Biochemist: The target is an acyl-CoA hydrolase from Bacillales, possibly just one domain of it. What does the site look like?

Structural biologist: It spans a helical face bearing both hydrophobic and charged side chains, neighbouring strands with exposed backbone, and a loop near the C-terminus.

Biochemist: The target's sequence is: MRTIQAHLILPPDTNHHGTIFGGKVLAYIDEVAAITSMKYSGGNTVTVSIDSVDFLSPARVGDILELEGTVVYTGKTSLTVFVRVTAFQVETGESTLTTESFVTMVAVDEGGKPREVPQIVIETEEQRLLYEQVKLRRELKGK

The starting design, a 63-residue minibinder, is: GHKSKDDLEAEIFRKHFKKQAKLWAKLRKLRASVGATDEDYEEWFEEFRKAIREFWESEEELQ

Backbone model:
Amino acid sequence: MRTIQAHLILPPDTNHHGTIFGGKVLAYIDEVAAITSMKYSGGNTVTVSIDSVDFLSPARVGDILELEGTVVYTGKTSLTVFVRVTAFQVETGESTLTTESFVTMVAVDEGGKPREVPQIVIETEEQRLLYEQVKLRRELKGK
Amino acid sequence: GHKSKDDLEAEIFRKHFKKQAKLWAKLRKLRASVGATDEDYEEWFEEFRKAIREFWESEEELQ
């Protein structure tokens, strides 16, 4: 399951230097992860972890911020959404990587209980690498 | 017994879901306000991180 969102960066979204607020980007990341996980699992989810890489380049007023969420790992009741964030410069047609994030979601039923999710099927080498990356991250956290 | 464990876990997740809903409502107000600053959004995200930490603390106590 893959979710794509795009946002035009406007002056109210930015600081005095015309750069989008970092907290706003993080909120978009969680929103994309929520949408992706809800569509994949067929119901409500809650965010239990956000692992973000540092912002690699700024996104500025007039840029189009693009977020792509993809399910890359599943446990029994949990799933990890990989969110790639790029800034598209309209004048040049170039895109730059702003950040990448791994967001861990847990699927819940109407009563708030964890519920099972469909298991990801790994079909490509890219999927395998991301799956193993998440598995390693979870093992290193120890919990 | 064991129903108590399942009920306690469900309550932890329900509480966390409610906290996230409140945080998203605060974010909507920030996004609608004129003059919101970097610090306002950073404070919002720190509350979000704190909610996640409290969720995990509750989960660890339940085992």

Structural biologist: The binder meets the site with two helices. All structures and outcomes here are computed, and none has been confirmed by experiment. Each candidate carries substitutions in the binder and is compared with the baseline, the best design so far.

Biochemist: What comes of W to R at position 24 with W to H at position 56?

Structural biologist: Predicted binding is much stronger, and this becomes the baseline. On the first helix, W24 lay against the target's D30 and E31, hydrogen bonding to D30. Arginine forms a salt bridge with D30 and a hydrogen bond to target T47, plausibly suiting this acidic patch better. On the second helix, H56 keeps tryptophan's hydrogen bond to the target's V48 backbone but not its packing. Neither substitution can take the credit alone.

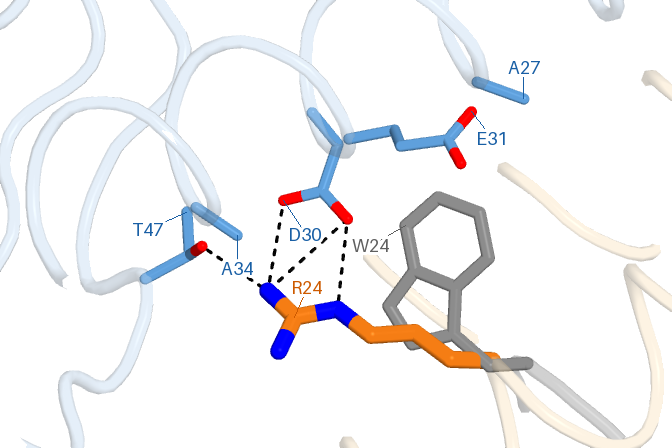
W to R at position 24 near target D30, E31 and T47, with the old side chain gray, the new one orange and target residues blue. Each close-up shows one of several predicted models, with close polar atoms joined by dashes; the text counts only contacts that most of the models share.

Biochemist: And Q to W at position 20 with W to L at position 44?

Structural biologist: The pair is expected to hurt badly, leaving no reliable model of the complex. Q20 rested on target V46 and T47 and hydrogen bonded to the T47 backbone, while W44 covered target A27. A bulky ring may not fit along the strand, or leucine may cover too little.

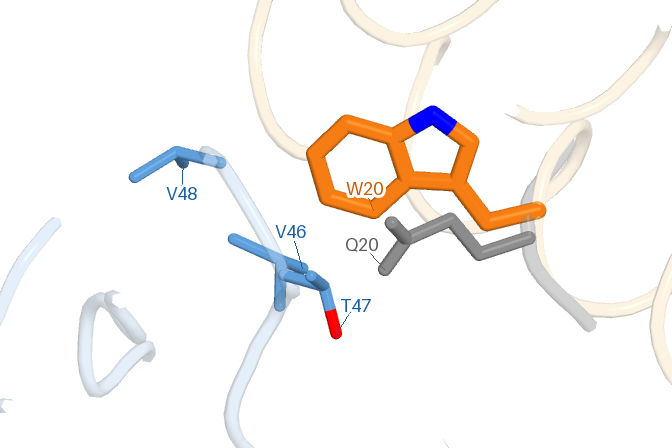
Q to W at position 20, overlaid on the earlier pose, with target V46, T47 and V48.

Biochemist: What about F to L at position 45?

Structural biologist: Predicted binding is weaker. From the second helix, phenylalanine reaches the target's L26 and I50, whereas leucine touches only L26. The ring seems needed to span that hydrophobic patch.

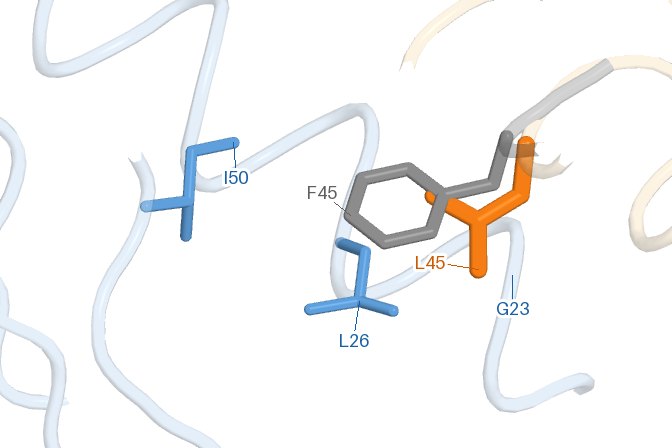
F to L at position 45, with target G23, L26 and I50.

Biochemist: Suppose we combine A to Y at position 10 and D to N at position 38.

Structural biologist: That is expected to hurt. Tyrosine adds the target's P114 to alanine's contact with K113, and N38 stays against target F21. Binder F17 and F45 gain contacts, but F13 loses target V46 and V108, and Y41 loses F21. The added bulk may shift the binder, though either substitution could be responsible.

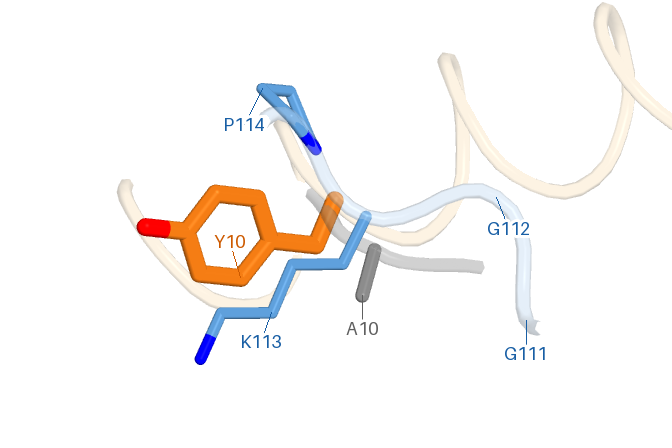
A to Y at position 10, beside target G112, K113 and P114.

Biochemist: How does I to N at position 52 fare?

Structural biologist: Predicted binding is far weaker, and the binder's placement becomes uncertain. Isoleucine sat against the target's V48, and a polar amide is probably a poor partner for that hydrophobic side chain.

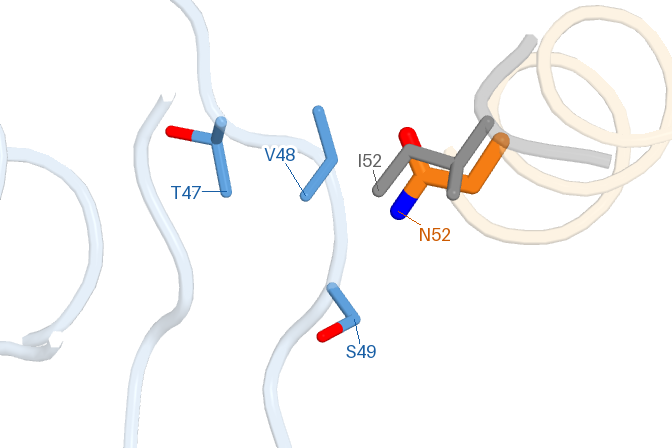
I to N at position 52, with target T47, V48 and S49.

Biochemist: And F to Y at position 55?

Structural biologist: It is expected to hurt. Both rings lie against target V48, but binder F45 now loses target I50. Accommodating the hydroxyl may nudge the second helix.

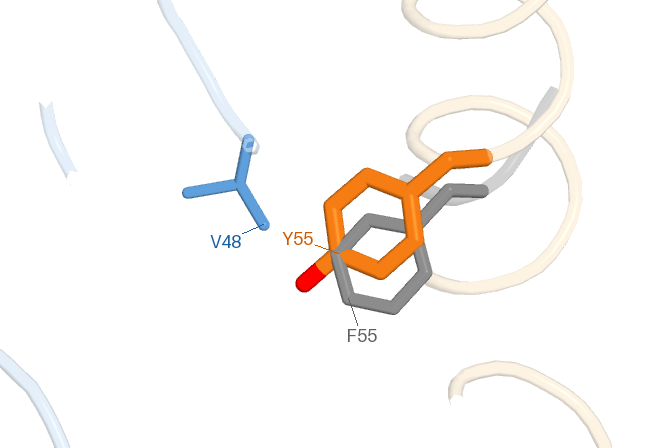
F to Y at position 55, beside target V48.

Biochemist: What happens with D to S at position 38 plus F to I at position 45?

Structural biologist: Predicted binding is much weaker. Serine keeps the contact with target F21. Isoleucine meets the target's G23 and L26 but, like leucine, misses I50. That may contribute, although the serine's share is unresolved.

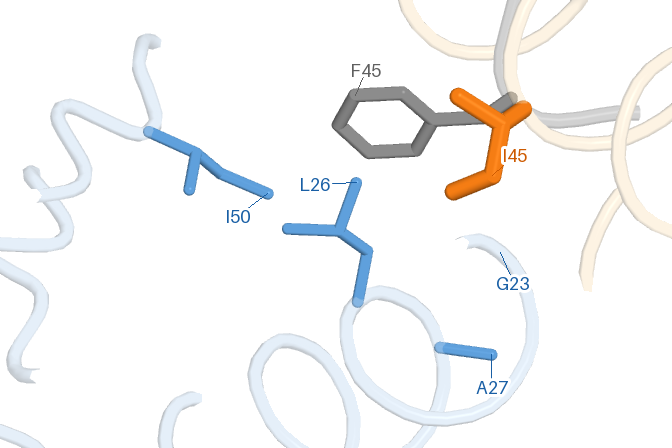
F to I at position 45, among target G23, L26, A27 and I50.

Biochemist: What about F to D at position 45?

Structural biologist: This is expected to hurt. Aspartate touches target L26 without reaching I50, and binder F13 loses target V108. All three replacements miss I50, suggesting that reach matters here beyond simply being hydrophobic.

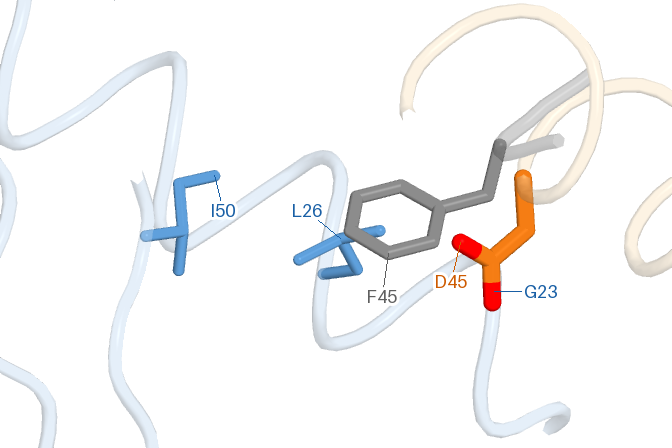
F to D at position 45, with target G23, L26 and I50.

Biochemist: Take F to Y at position 13 with F to A at position 17.

Structural biologist: Predicted binding is about the same, so the baseline stays. Y13 preserves the first helix's contacts with target V46, V106, V108 and P114. F17 lay against target N44 and V46, while alanine only grazes V46. That ring may be dispensable, unless the tyrosine offsets its loss.

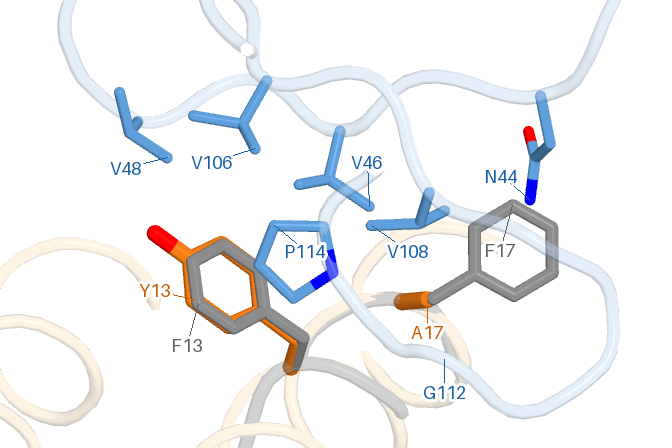
F to Y at position 13 and F to A at position 17, with target N44, V46, V106, V108 and P114.

Biochemist: And T to S at position 37 with F to A at position 55?

Structural biologist: They are expected to hurt greatly, and no dependable binding arrangement emerges. T37, in the binder's connecting loop, only brushed target F21. Removing the ring that covered target V48 seems the likelier cause, though it is not isolated.

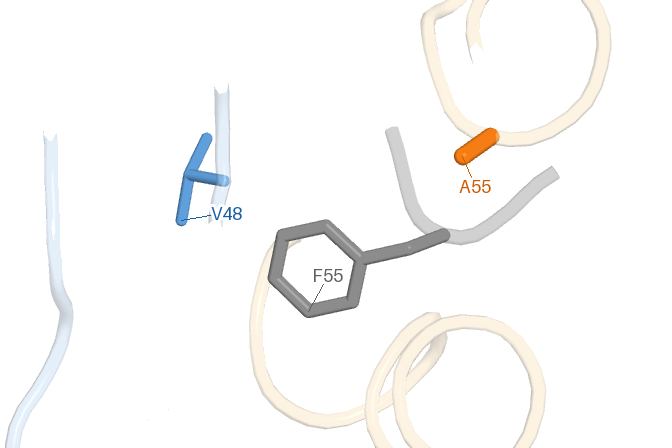
F to A at position 55, beside target V48.

Biochemist: How about F to L at position 17 with R to A at position 24?

Structural biologist: Predicted binding is far weaker, with no trustworthy pose. Alanine cannot supply arginine's salt bridge to target D30 or its hydrogen bond to T47. Since position 17 accepted alanine alongside Y13, I suspect the missing arginine more than the leucine.

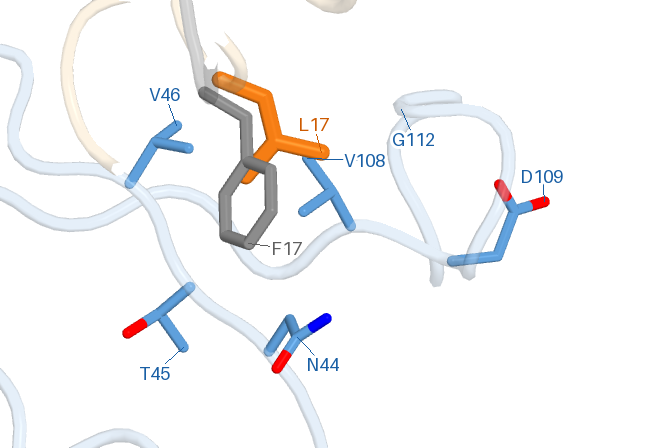
F to L at position 17, with target N44, V46 and V108.

Biochemist: What does F to M at position 13 do?

Structural biologist: It is expected to hurt. Methionine retains the target's V106, V108 and P114 but loses V46. Phenylalanine and tyrosine can both reach V46, so a broad ring appears to fill this hydrophobic patch better than a flexible chain.

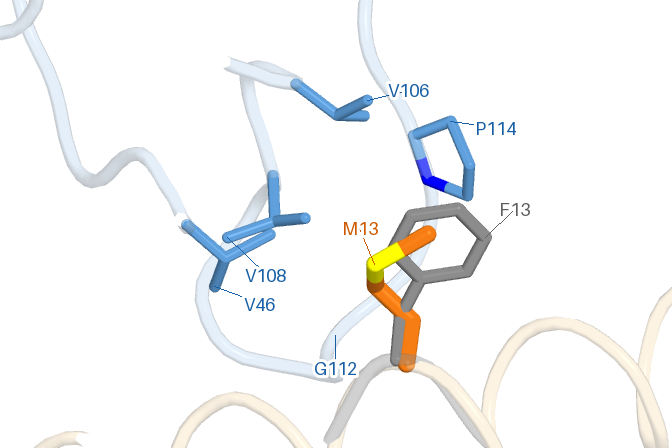
F to M at position 13, among target V46, V106, V108 and P114.

Biochemist: Consider R to K at position 14 with Y to E at position 41.

Structural biologist: Predicted binding is much weaker, and the complex cannot be modelled with confidence. R14 only skimmed the target's G111 and G112, whereas Y41 lay across its F21, G23 and K24. Trading that ring for a carboxylate probably costs more, even with a lysine nearby, but the effects are not separated.

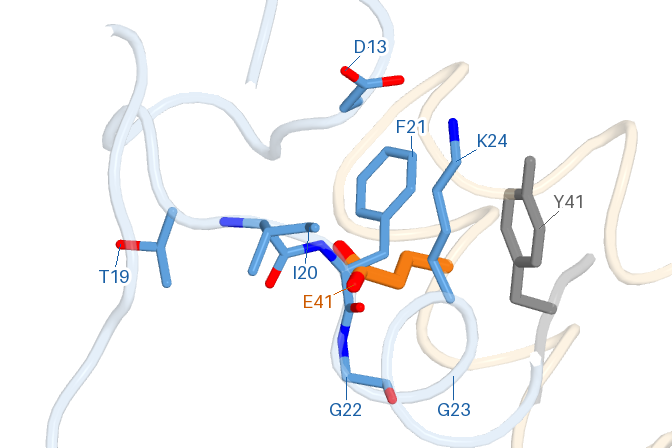
Y to E at position 41, overlaid on the earlier pose, with target F21, G23 and K24.

Biochemist: And F to L at position 48?

Structural biologist: It is expected to help, and the baseline now includes it. Phenylalanine touched target D30, T47 and I50, while leucine keeps only D30. However, binder I52 gains target I50, and F17 gains V108. A smaller side chain may let the helices settle more comfortably.

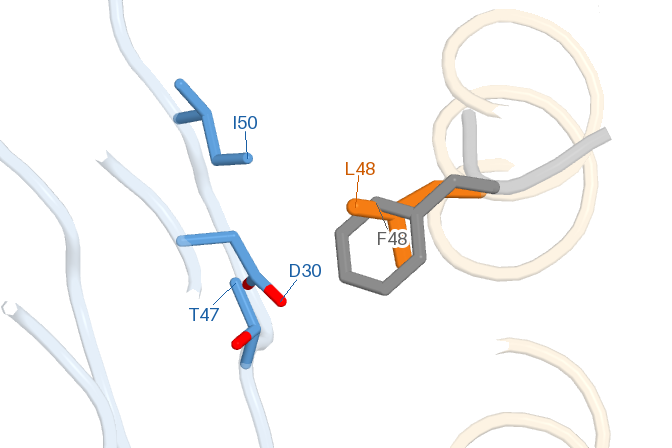
F to L at position 48, with target D30, T47 and I50.

Biochemist: What of R to P at position 24 with R to K at position 31?

Structural biologist: The combination is expected to hurt severely, leaving the pose unresolved. Proline removes the bonds to target D30 and T47 and could distort the first helix. R31 lay against target Y28 and formed a salt bridge with E31. Lysine keeps the charge, but its own effect is unknown.

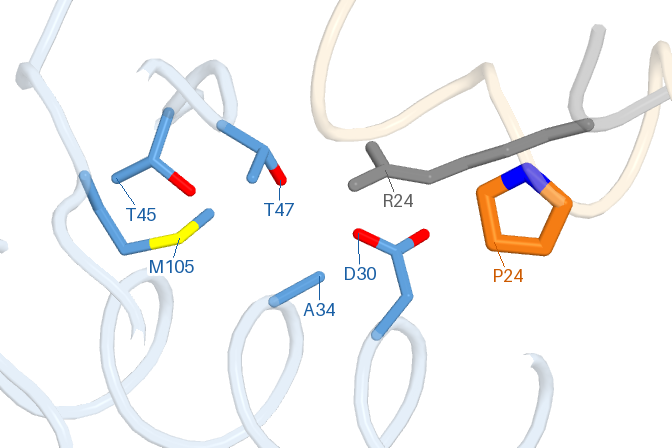
R to P at position 24, overlaid on the earlier pose, with target D30, A34 and T47.

Biochemist: Take F to W at position 17 with D to S at position 38.

Structural biologist: Predicted binding is weaker. Tryptophan meets the target's N44, V46 and V108 as phenylalanine did, and serine stays against target F21. Binder I52 loses target I50, but the contacts do not reveal which substitution is responsible.

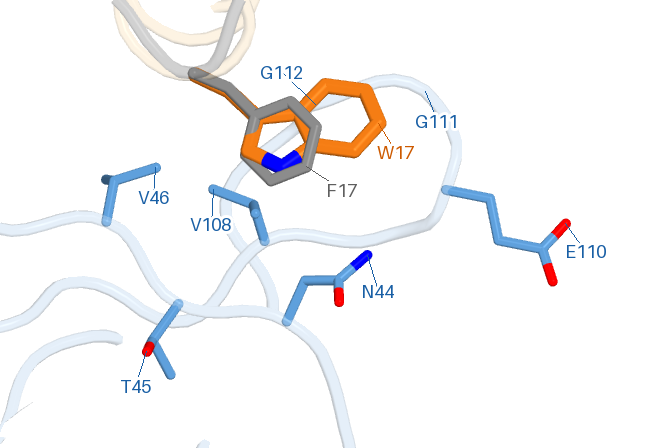
F to W at position 17, with target N44, V46 and V108.

Biochemist: And F to Y at position 17 with A to W at position 36?

Structural biologist: Predicted binding is far weaker, without a credible placement for the binder. A36, in the connecting loop, only grazed target F21, and tryptophan might crowd that spot. Alternatively, the new hydroxyl may sit poorly near target V46 and V108.

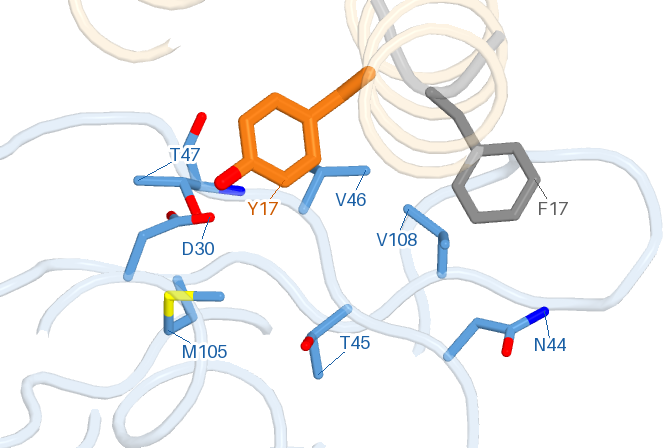
F to Y at position 17, overlaid on the earlier pose, with target N44, V46 and V108.

Biochemist: What follows from R to M at position 31?

Structural biologist: It is expected to hurt greatly, and the modelled pose becomes unreliable. Methionine could in principle lie against the target's Y28, but it cannot replace the salt bridge to E31. That carboxylate seems to need a polar partner.

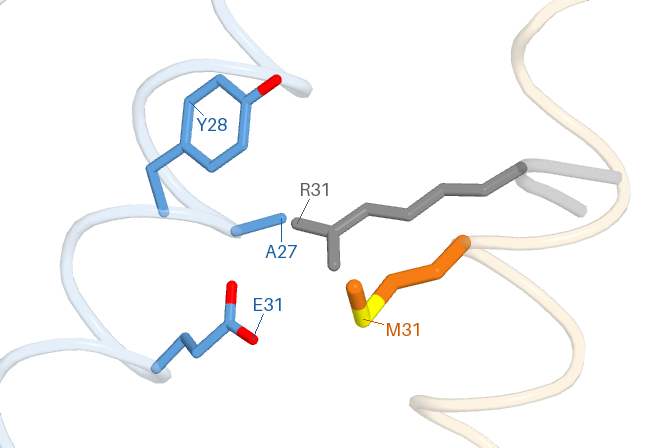
R to M at position 31, overlaid on the earlier pose, with target A27, Y28 and E31.

Biochemist: How about R to H at position 31 with E to R at position 42?

Structural biologist: Predicted binding is stronger, making this the new baseline. Histidine stays against target Y28 and hydrogen bonds to E31, so a salt bridge appears unnecessary here. E42 hardly reached target G23, while arginine rests against G22. Binder L27 also gains target E31, and I52 gains T47. The credit belongs to the pair.

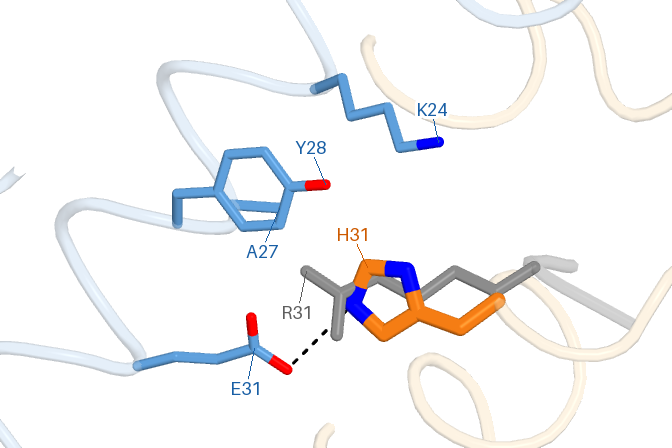
R to H at position 31, with target K24, A27, Y28 and E31.

Biochemist: Which design is best overall?

Structural biologist: That last candidate, which carries R24, H31, R42, L48 and H56. Its modelled interface is confident, and predicted binding is much stronger than at the start.

Its sequence is: GHKSKDDLEAEIFRKHFKKQAKLRAKLRKLHASVGATDEDYREWFEELRKAIREFHESEEELQ

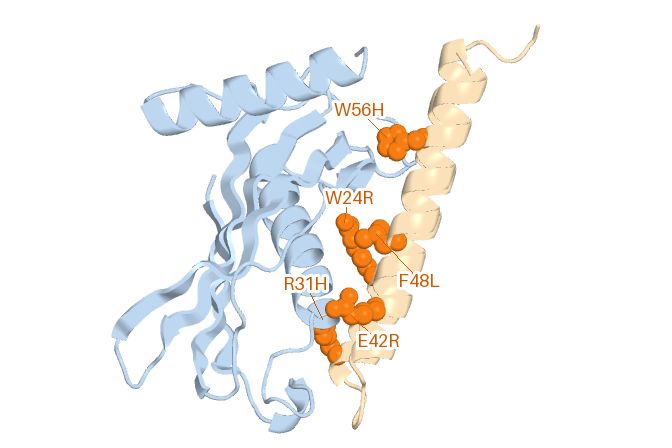
The whole final complex, with the target pale blue, the binder pale orange and side chains that differ from the start as orange spheres.

Biochemist: So what does this target want from a binder?

Structural biologist: The predictions favor well-fitted hydrophobic side chains: an aromatic ring at binder position 13 by target V106 and P114, F45 spanning target L26 and I50, and I52 and F55 against target V48. Y41 over target G23 and K24 and W44 over A27 also look worth keeping, though each was changed only in a pair. At position 48, leucine is preferred to phenylalanine.

They also favor polar partners. Binder H16, Q20 and H56 hydrogen bond to the target's strand backbone at T47 and V48, and position 31 appears to need a hydrogen bond donor for target E31. Arginine at 24 accompanies the large early gain, although its salt bridge to target D30 does not appear in the final model.

The predictions argue against smaller side chains at 45, asparagine at 52, tyrosine at 55 and methionine at 13 or 31. Less certainly, because they come in pairs, they disfavor alanine or proline at 24, alanine at 55, and added bulk at 10, 20 or 36.